# Fitting a minibinder to a Bacteroidota DNA-binding protein

Let's begin with an arginine. It sat just past the end of an exposed β-strand, at the start of a helix, and in the starting model a cluster of the binder's glutamates gathered around its positive charge. It belonged to our target, a DNA-binding protein from Bacteroidota, or possibly one domain of that protein.

The target sequence: MGKETICVIDRSDLVSMLSELYEGRFDGREVDSHTATQILGISKSTLDRWIDRNLIRVSNAGEKRVERKFDLAYLFSLDVRQIKQQYRMLNK

The starting design, a 91-residue minibinder: MSKVKRIIEKIKNFFKEVMKLGEFEIKVLKPVKVGEKTHIPFVAVAKDGKILGRLTLIIEDPIKSEEELEEVKQEAIKVVMGAMLIAKEEQ

Computed backbone of the complex, before any changes:
Amino acid sequence: MGKETICVIDRSDLVSMLSELYEGRFDGREVDSHTATQILGISKSTLDRWIDRNLIRVSNAGEKRVERKFDLAYLFSLDVRQIKQQYRMLNK
Amino acid sequence: MSKVKRIIEKIKNFFKEVMKLGEFEIKVLKPVKVGEKTHIPFVAVAKDGKILGRLTLIIEDPIKSEEELEEVKQEAIKVVMGAMLIAKEEQ
Repeated sequence: MGKETICVIDRSDLVSMLSELYEGRFDGREVDSHTATQILGISKSTLDRWIDRNLIRVSNAGEKRVERKFDLAYLFSLDVRQIKQQYRMLNK
Repeated sequence: MSKVKRIIEKIKNFFKEVMKLGEFEIKVLKPVKVGEKTHIPFVAVAKDGKILGRLTLIIEDPIKSEEELEEVKQEAIKVVMGAMLIAKEEQ
């Protein structure tokens, strides 16, 4: 069956863990689109649509023959719920 | 060691063990209410669809709305993915 792990936490633990993980660990790091979708919890098509509407910034924008890269710290700073609301407003 | 650091290490160790089994993607499954607690399951899935591991975050605080649940789910995804990325760098 493979590895199984269970963590019991409360809501404040989640907030504290985000703070602990963010403390300068992700500065200067970039990730590809696949990893970005996993971090944001969205599909690749959703990511593409949000980029097309300028709701998410690509760190190496402009080059057609270069894979898109995303600033890791930037991705962690995003409020996915707010972006979903912004996208809906733009498409009304 | 604080509770928060202990939990982060536990998640990192999960990923270190799964990485020994092969390449994988992390997928979050639909959260499940069990009593007043909420289970947020993650699965590590290999290219051939085999499940290499399961990681479950059990949130003790009652979650009272679908909006709150989605917020908690997004926070959980970021924690798990952040820990995974650090585990990969540590090898």

Nobody measured binding here; every structure and outcome came from a prediction model.

That arginine was the target's R11, and its partners were binder E68, E71 and E75. Next to it, the binder's fourth strand paired with the target strand running from K3 to I9. The binder's first helix lay over that strand and target M17, while its second helix stretched from R11 across target L14, L18, I39 and F76. Each candidate was built on the best design so far, which I'll call the current lead, and compared with it.

## V4P, K5Q, E25D and M81V

The first candidate combined V4P, K5Q, E25D and M81V, and together they were predicted to improve binding. In the binder's first helix, V4 had touched target S16 and M17, whereas proline kept only S16. Proline is often tolerated near a helix's start, where its missing amide hydrogen costs little. Q5 rested against target E20, as the lysine had.

On the binder's first strand, E25 had merely leaned on target H34, but the shorter aspartate hydrogen-bonded to it. In the second helix, V81 kept methionine's contacts with target Q38 and I39. The new hydrogen bond is a tempting explanation, but no change was tested alone. All four went forward into the current lead.

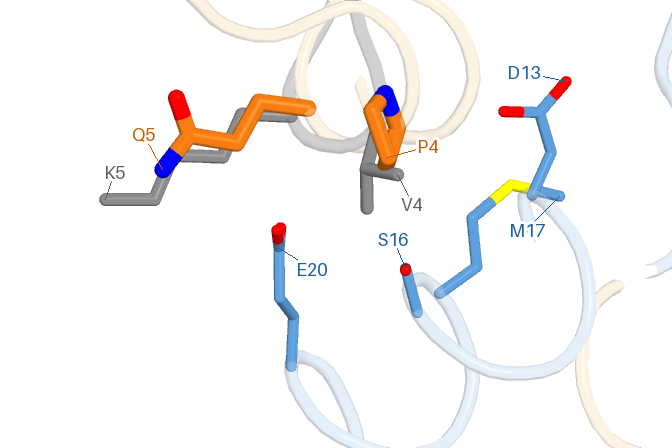
Binder changes V4P and K5Q near target D13, S16, M17 and E20, with old side chains in gray, new ones in orange and target residues in blue. Here and below, any dashes link polar atoms that lie close in one sampled model; the text counts only contacts that most of the models share.

## T56E

T56E left predicted binding about where it was. This position lay in the binder's pairing strand, and glutamate made the same backbone hydrogen bonds to target T5 and C7 as threonine. Since those bonds use no side-chain atoms, the swap probably mattered little to them. The current lead kept T56.

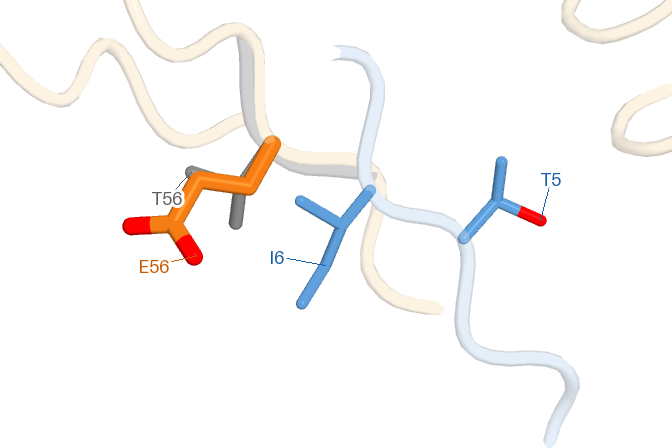
Binder change T56E beside target T5 and I6.

## L85Y

With L85Y, the modelled interface deteriorated sharply. Leucine, late in the binder's second helix, had packed against target L72. Tyrosine reached toward target F26 and V31 instead, and far along the helix, binder E71 lost its salt bridge to target R11. Perhaps the ring could not fit leucine's niche and disturbed the seating of the whole helix. The change was dropped.

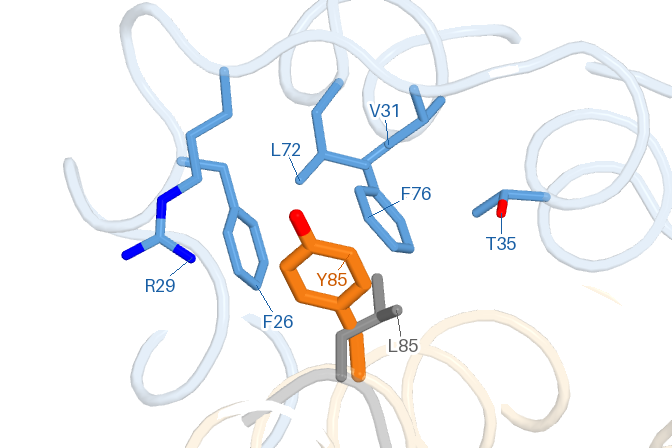
Binder change L85Y among target F26, R29, V31, T35, L72 and F76.

## L85V

L85V was predicted to diminish binding greatly. Where leucine had rested on target L72, the shorter valine only grazed L72 and T35, and the salt bridge from binder E71 to target R11 disappeared again. Taken with tyrosine, this suggested a niche that needed leucine's particular reach and shape. L85 stayed.

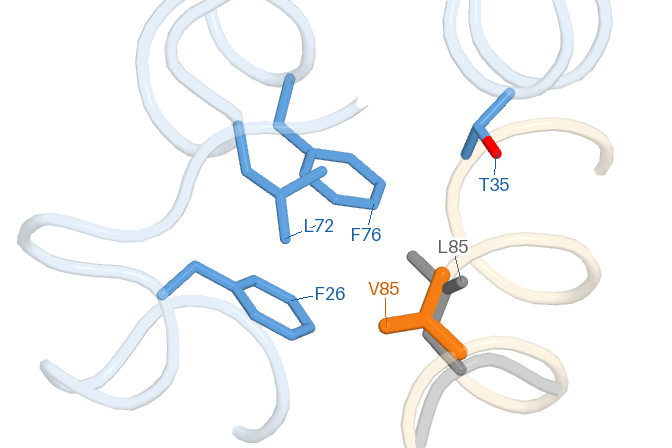
Binder change L85V with target F26, T35, L72 and F76.

## D61N

The next candidate, D61N, was predicted to be harmless, though no help. In the loop after the binder's pairing strand, aspartate had sat close to the like charge of target D10. Asparagine removed that pairing and kept the hydrogen bond to target R11's backbone, but no longer packed against R11. Any relief may have been offset by giving up a negative charge near the arginine. The current lead retained D61.

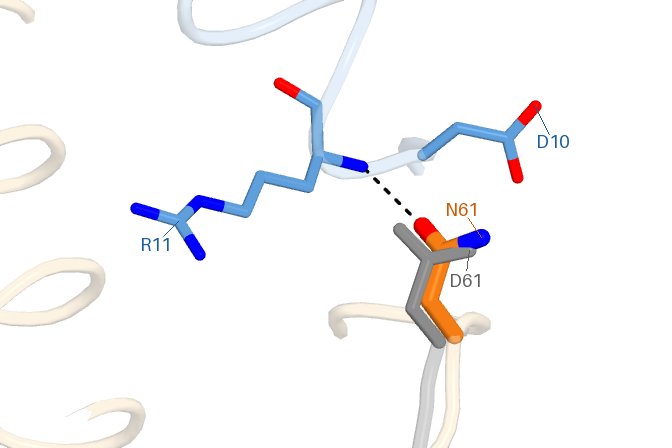
Binder change D61N next to target D10 and R11.

## K10E, K78W, V79A and M84R

Made together, K10E, K78W, V79A and M84R were predicted to impair binding. In the binder's first helix, E10 still touched target C7 but lost lysine's contact with T5 and its hydrogen bond to the I6 backbone.

In the second helix, K78 had hydrogen-bonded to the backbone of target F76 and L78. Tryptophan gave up those bonds, packed against target L18, I39 and F76, and made hydrogen bonds involving Y22 and I39. V79 had nestled among target L14, M17, L18 and L21, which alanine could scarcely reach. M84 had only brushed target Q38, and arginine found no lasting partner. Lost hydrogen bonds and thinner hydrophobic packing were both plausible causes, but the blame could not be divided. None of the four was kept.

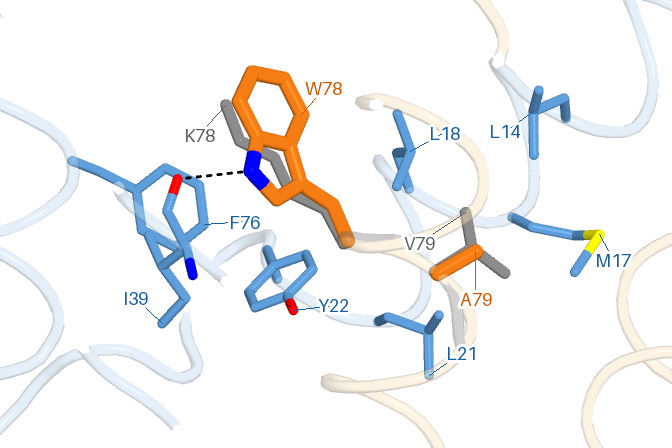
Binder changes K78W and V79A with target L14, M17, L18, L21, Y22, I39 and F76.

## K78F

On its own, K78F was predicted to be very harmful. Phenylalanine packed against target I39 and F76, and its backbone hydrogen-bonded to target Y22, yet lysine's bonds to the backbone of F76 and L78 were gone. Why might a hydrophobic ring do so poorly here? Those target residues lay at the end of a helix, where free carbonyl oxygens welcome a positively charged donor. Neither phenylalanine nor tryptophan could supply one, and the current lead kept its lysine.

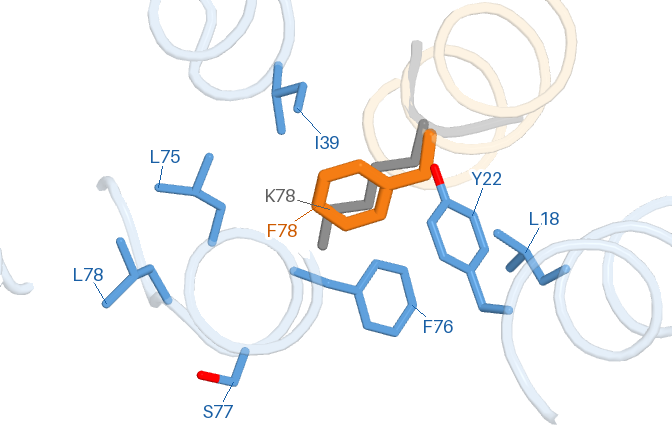
Binder change K78F with target L18, Y22, I39, L75, F76, S77 and L78.

## Q74H

The modelled interface improved with Q74H. Glutamine, in the binder's second helix, had packed against target V80. Histidine preserved that contact and added a hydrogen bond to the backbone of target L40. Its compact, polar side chain may have suited the space between those residues, although one comparison could not show that the bond itself was responsible. H74 became part of the current lead.

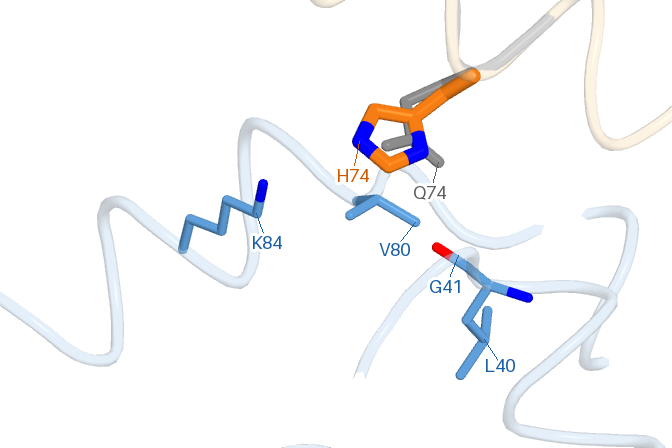
Binder change Q74H near target L40, G41, V80 and K84.

## I26L

I26L made no appreciable difference to predicted binding. This residue in the binder's first strand hydrogen-bonded to target Q38 through its backbone, and leucine did the same. Neighbouring D25 also picked up a hydrogen bond to Q38, with no evident benefit. As at position 56, a backbone contact seemed to tolerate a new side chain. I26 remained.

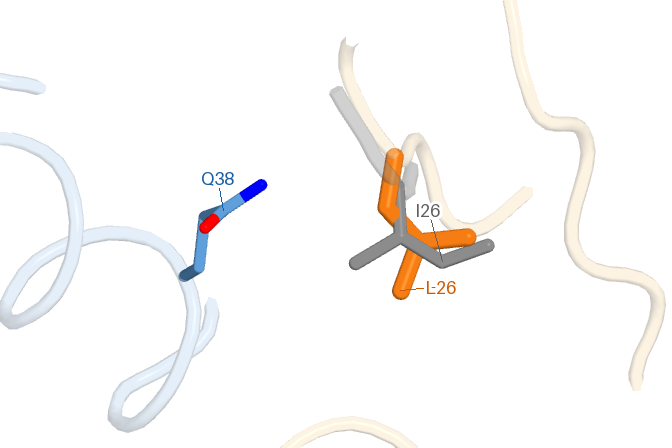
Binder change I26L beside target Q38.

## V81Y

V81Y was predicted to impair binding severely. Valine had packed against target Q38 and I39, and tyrosine touched both and added T35. Meanwhile, binder L85, one turn along the helix, lost T35 and met target F26. The rigid ring may have crowded that neighbour, so extra contact need not have meant a better fit. The candidate was set aside.

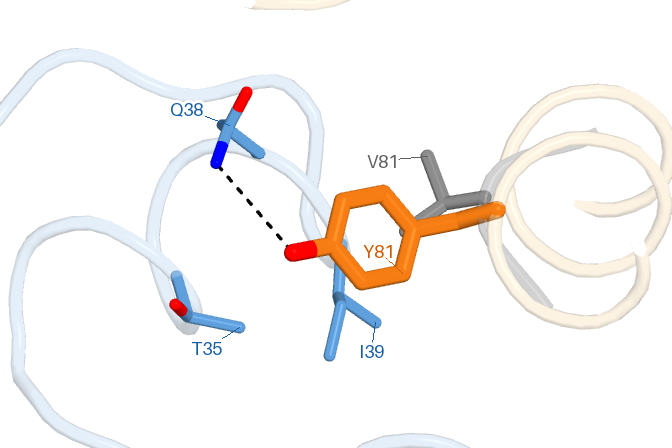
Binder change V81Y against target T35, Q38 and I39.

## I8L, K10E, F14Y and A76V

When I8L, K10E, F14Y and A76V were combined, the modelled interface deteriorated greatly. In the binder's first helix, L8 kept isoleucine's contacts with target M17, E20 and L21, and Y14 kept phenylalanine's with target K3 and T5. E10 still touched target T5 and C7 but again lacked the hydrogen bond to I6.

In the second helix, valine pressed on target L14, which A76 had hardly touched, and binder E71 lost its salt bridge to target R81. This candidate alone could not reveal which change did the damage, and all four were discarded.

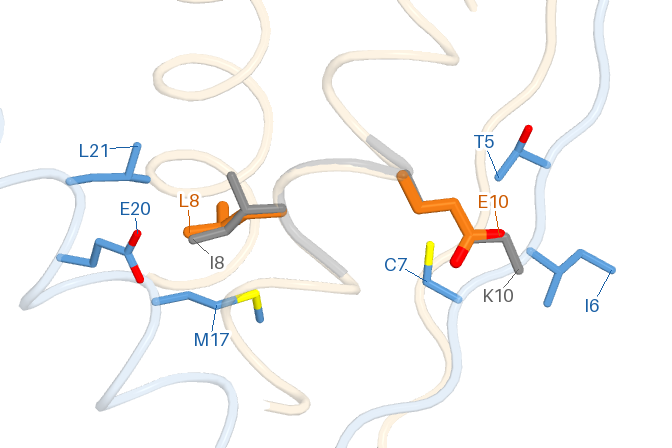
Binder changes I8L and K10E with target T5, I6, C7, M17, E20 and L21.

## H74N

H74N was predicted to be roughly neutral. Asparagine kept the contact with target V80 but lost histidine's hydrogen bond to the L40 backbone. Notice what that did to our reading of position 74: the bond was apparently dispensable. Histidine and asparagine might both have fitted better than the more flexible glutamine, though the contacts did not settle it. The current lead kept H74.

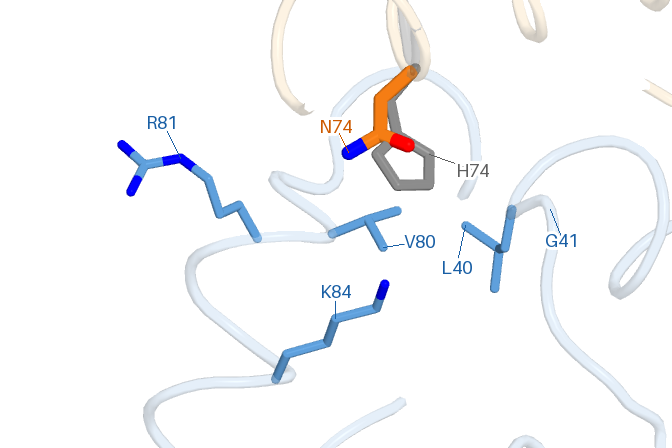
Binder change H74N near target L40, G41, V80, R81 and K84.

## V81I

Although it added just one carbon, V81I was predicted to diminish binding sharply. Isoleucine touched target Q38 and I39 just as valine had, while binder L85 again lost target T35. These contacts hardly explained so large an effect. The starting design had held a longer, flexible methionine here, so the difficulty with isoleucine and tyrosine may have been bulk that could not bend away. V81 stayed.

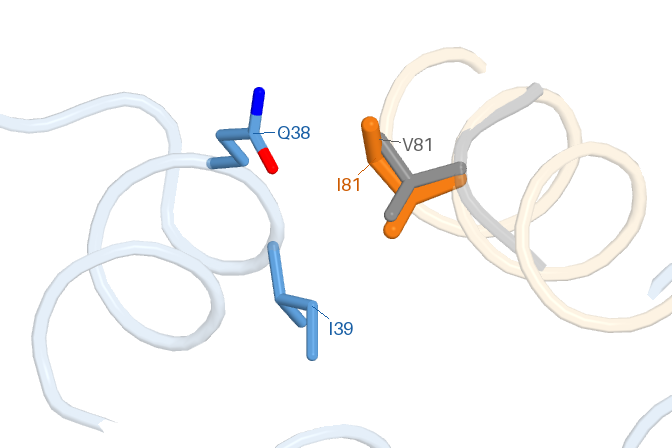
Binder change V81I against target Q38 and I39.

## A76V

Tested alone, A76V was predicted to be strongly harmful. Like alanine, valine made only glancing contact with target L14, but the binder shifted on the target. In its first helix, I7 left target C7 and I9, and K10 left target T5. A branched side chain may have been too much for this spot in the second helix. That could also account for the earlier combination containing A76V, without clearing its other changes. Alanine was retained.

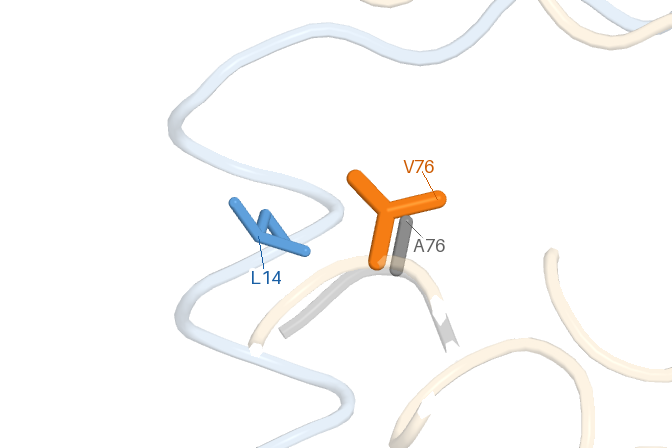
Binder change A76V near target L14.

## V72I

V72I was predicted to boost binding. Both side chains, early in the binder's second helix, packed against target R11, and the extra carbon may have covered the arginine's nonpolar stem more fully. There were distant adjustments too: binder P4 gained target D13 and M17, and Q5 gained target L21, while binder I59, V79 and L85 lost target R11, L21 and T35, respectively. The benefit may therefore have come partly from a subtle resettling. I72 joined the current lead.

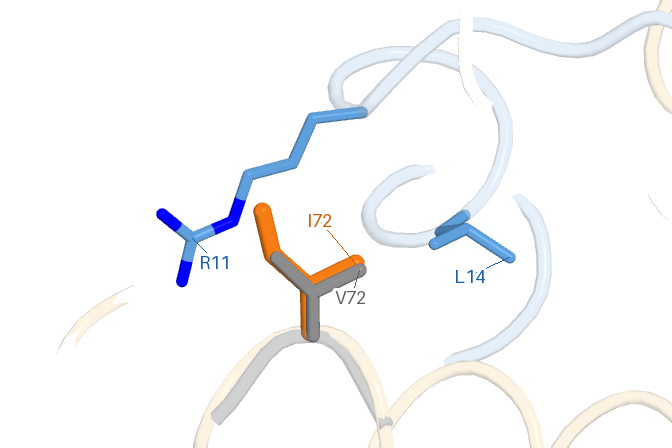
Binder change V72I with target R11 and L14.

## I7M

With I7M, the modelled interface deteriorated. Isoleucine, in the binder's first helix, had packed against target C7, I9, D13 and M17. Methionine lost D13, and nearby binder P4, Q5 and I8 lost target D13, L21 and Y22, respectively. Some contacts formed along the target strand, but the flexible side chain perhaps braced this helix less well. The change was not kept.

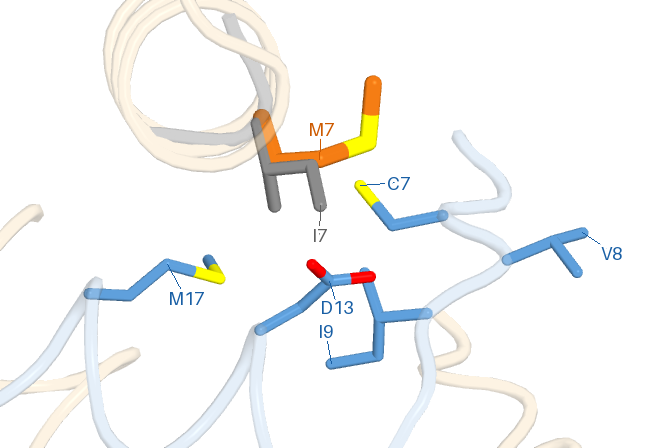
Binder change I7M among target C7, V8, I9, D13 and M17.

## The resulting design and what the predictions favored

The best design overall was the V72I candidate, which carried V4P, K5Q, E25D, V72I, Q74H and M81V. Its interface was modelled with confidence, and it was predicted to bind far better than the start.

Its sequence: MSKPQRIIEKIKNFFKEVMKLGEFDIKVLKPVKVGEKTHIPFVAVAKDGKILGRLTLIIEDPIKSEEELEEIKHEAIKVVVGAMLIAKEEQ

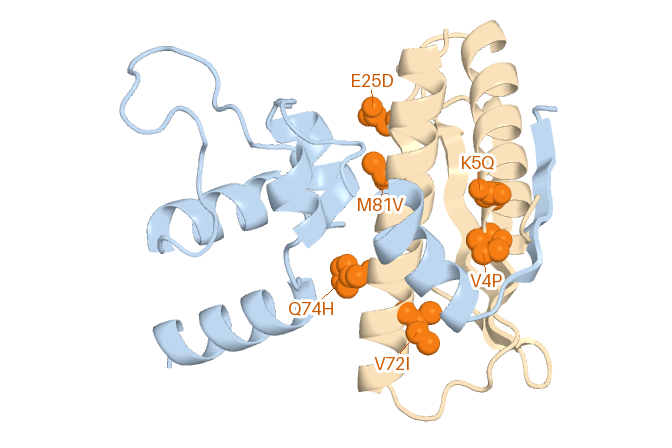
The whole final complex, with the target in pale blue, the binder in pale orange and side chains that differ from the start as orange spheres.

So what did this target want? The predictions favored a binder strand paired with target K3 to I9, with hydrophobic cover beside it from binder I7 and I8. Around target R11, the favored design kept glutamates at binder positions 68, 71 and 75, and isoleucine did better than valine at 72. Backbone contacts at binder positions 26 and 56 tolerated the swaps tried, and neutralizing D61 brought no predicted gain.

Along the binder's second helix, the predictions favored histidine or asparagine at 74, a small alanine at 76, lysine at 78 to meet the target's backbone, valine at 81 against target Q38 and I39, and leucine at 85 against target L72. Keeping V79 on the hydrophobic patch and K10 by the target strand also looked prudent, though neither was tested alone. They argued against methionine at 7, aromatic rings at 78, 81 and 85, a shorter side chain at 85, and even slightly larger branched ones at 76 and 81.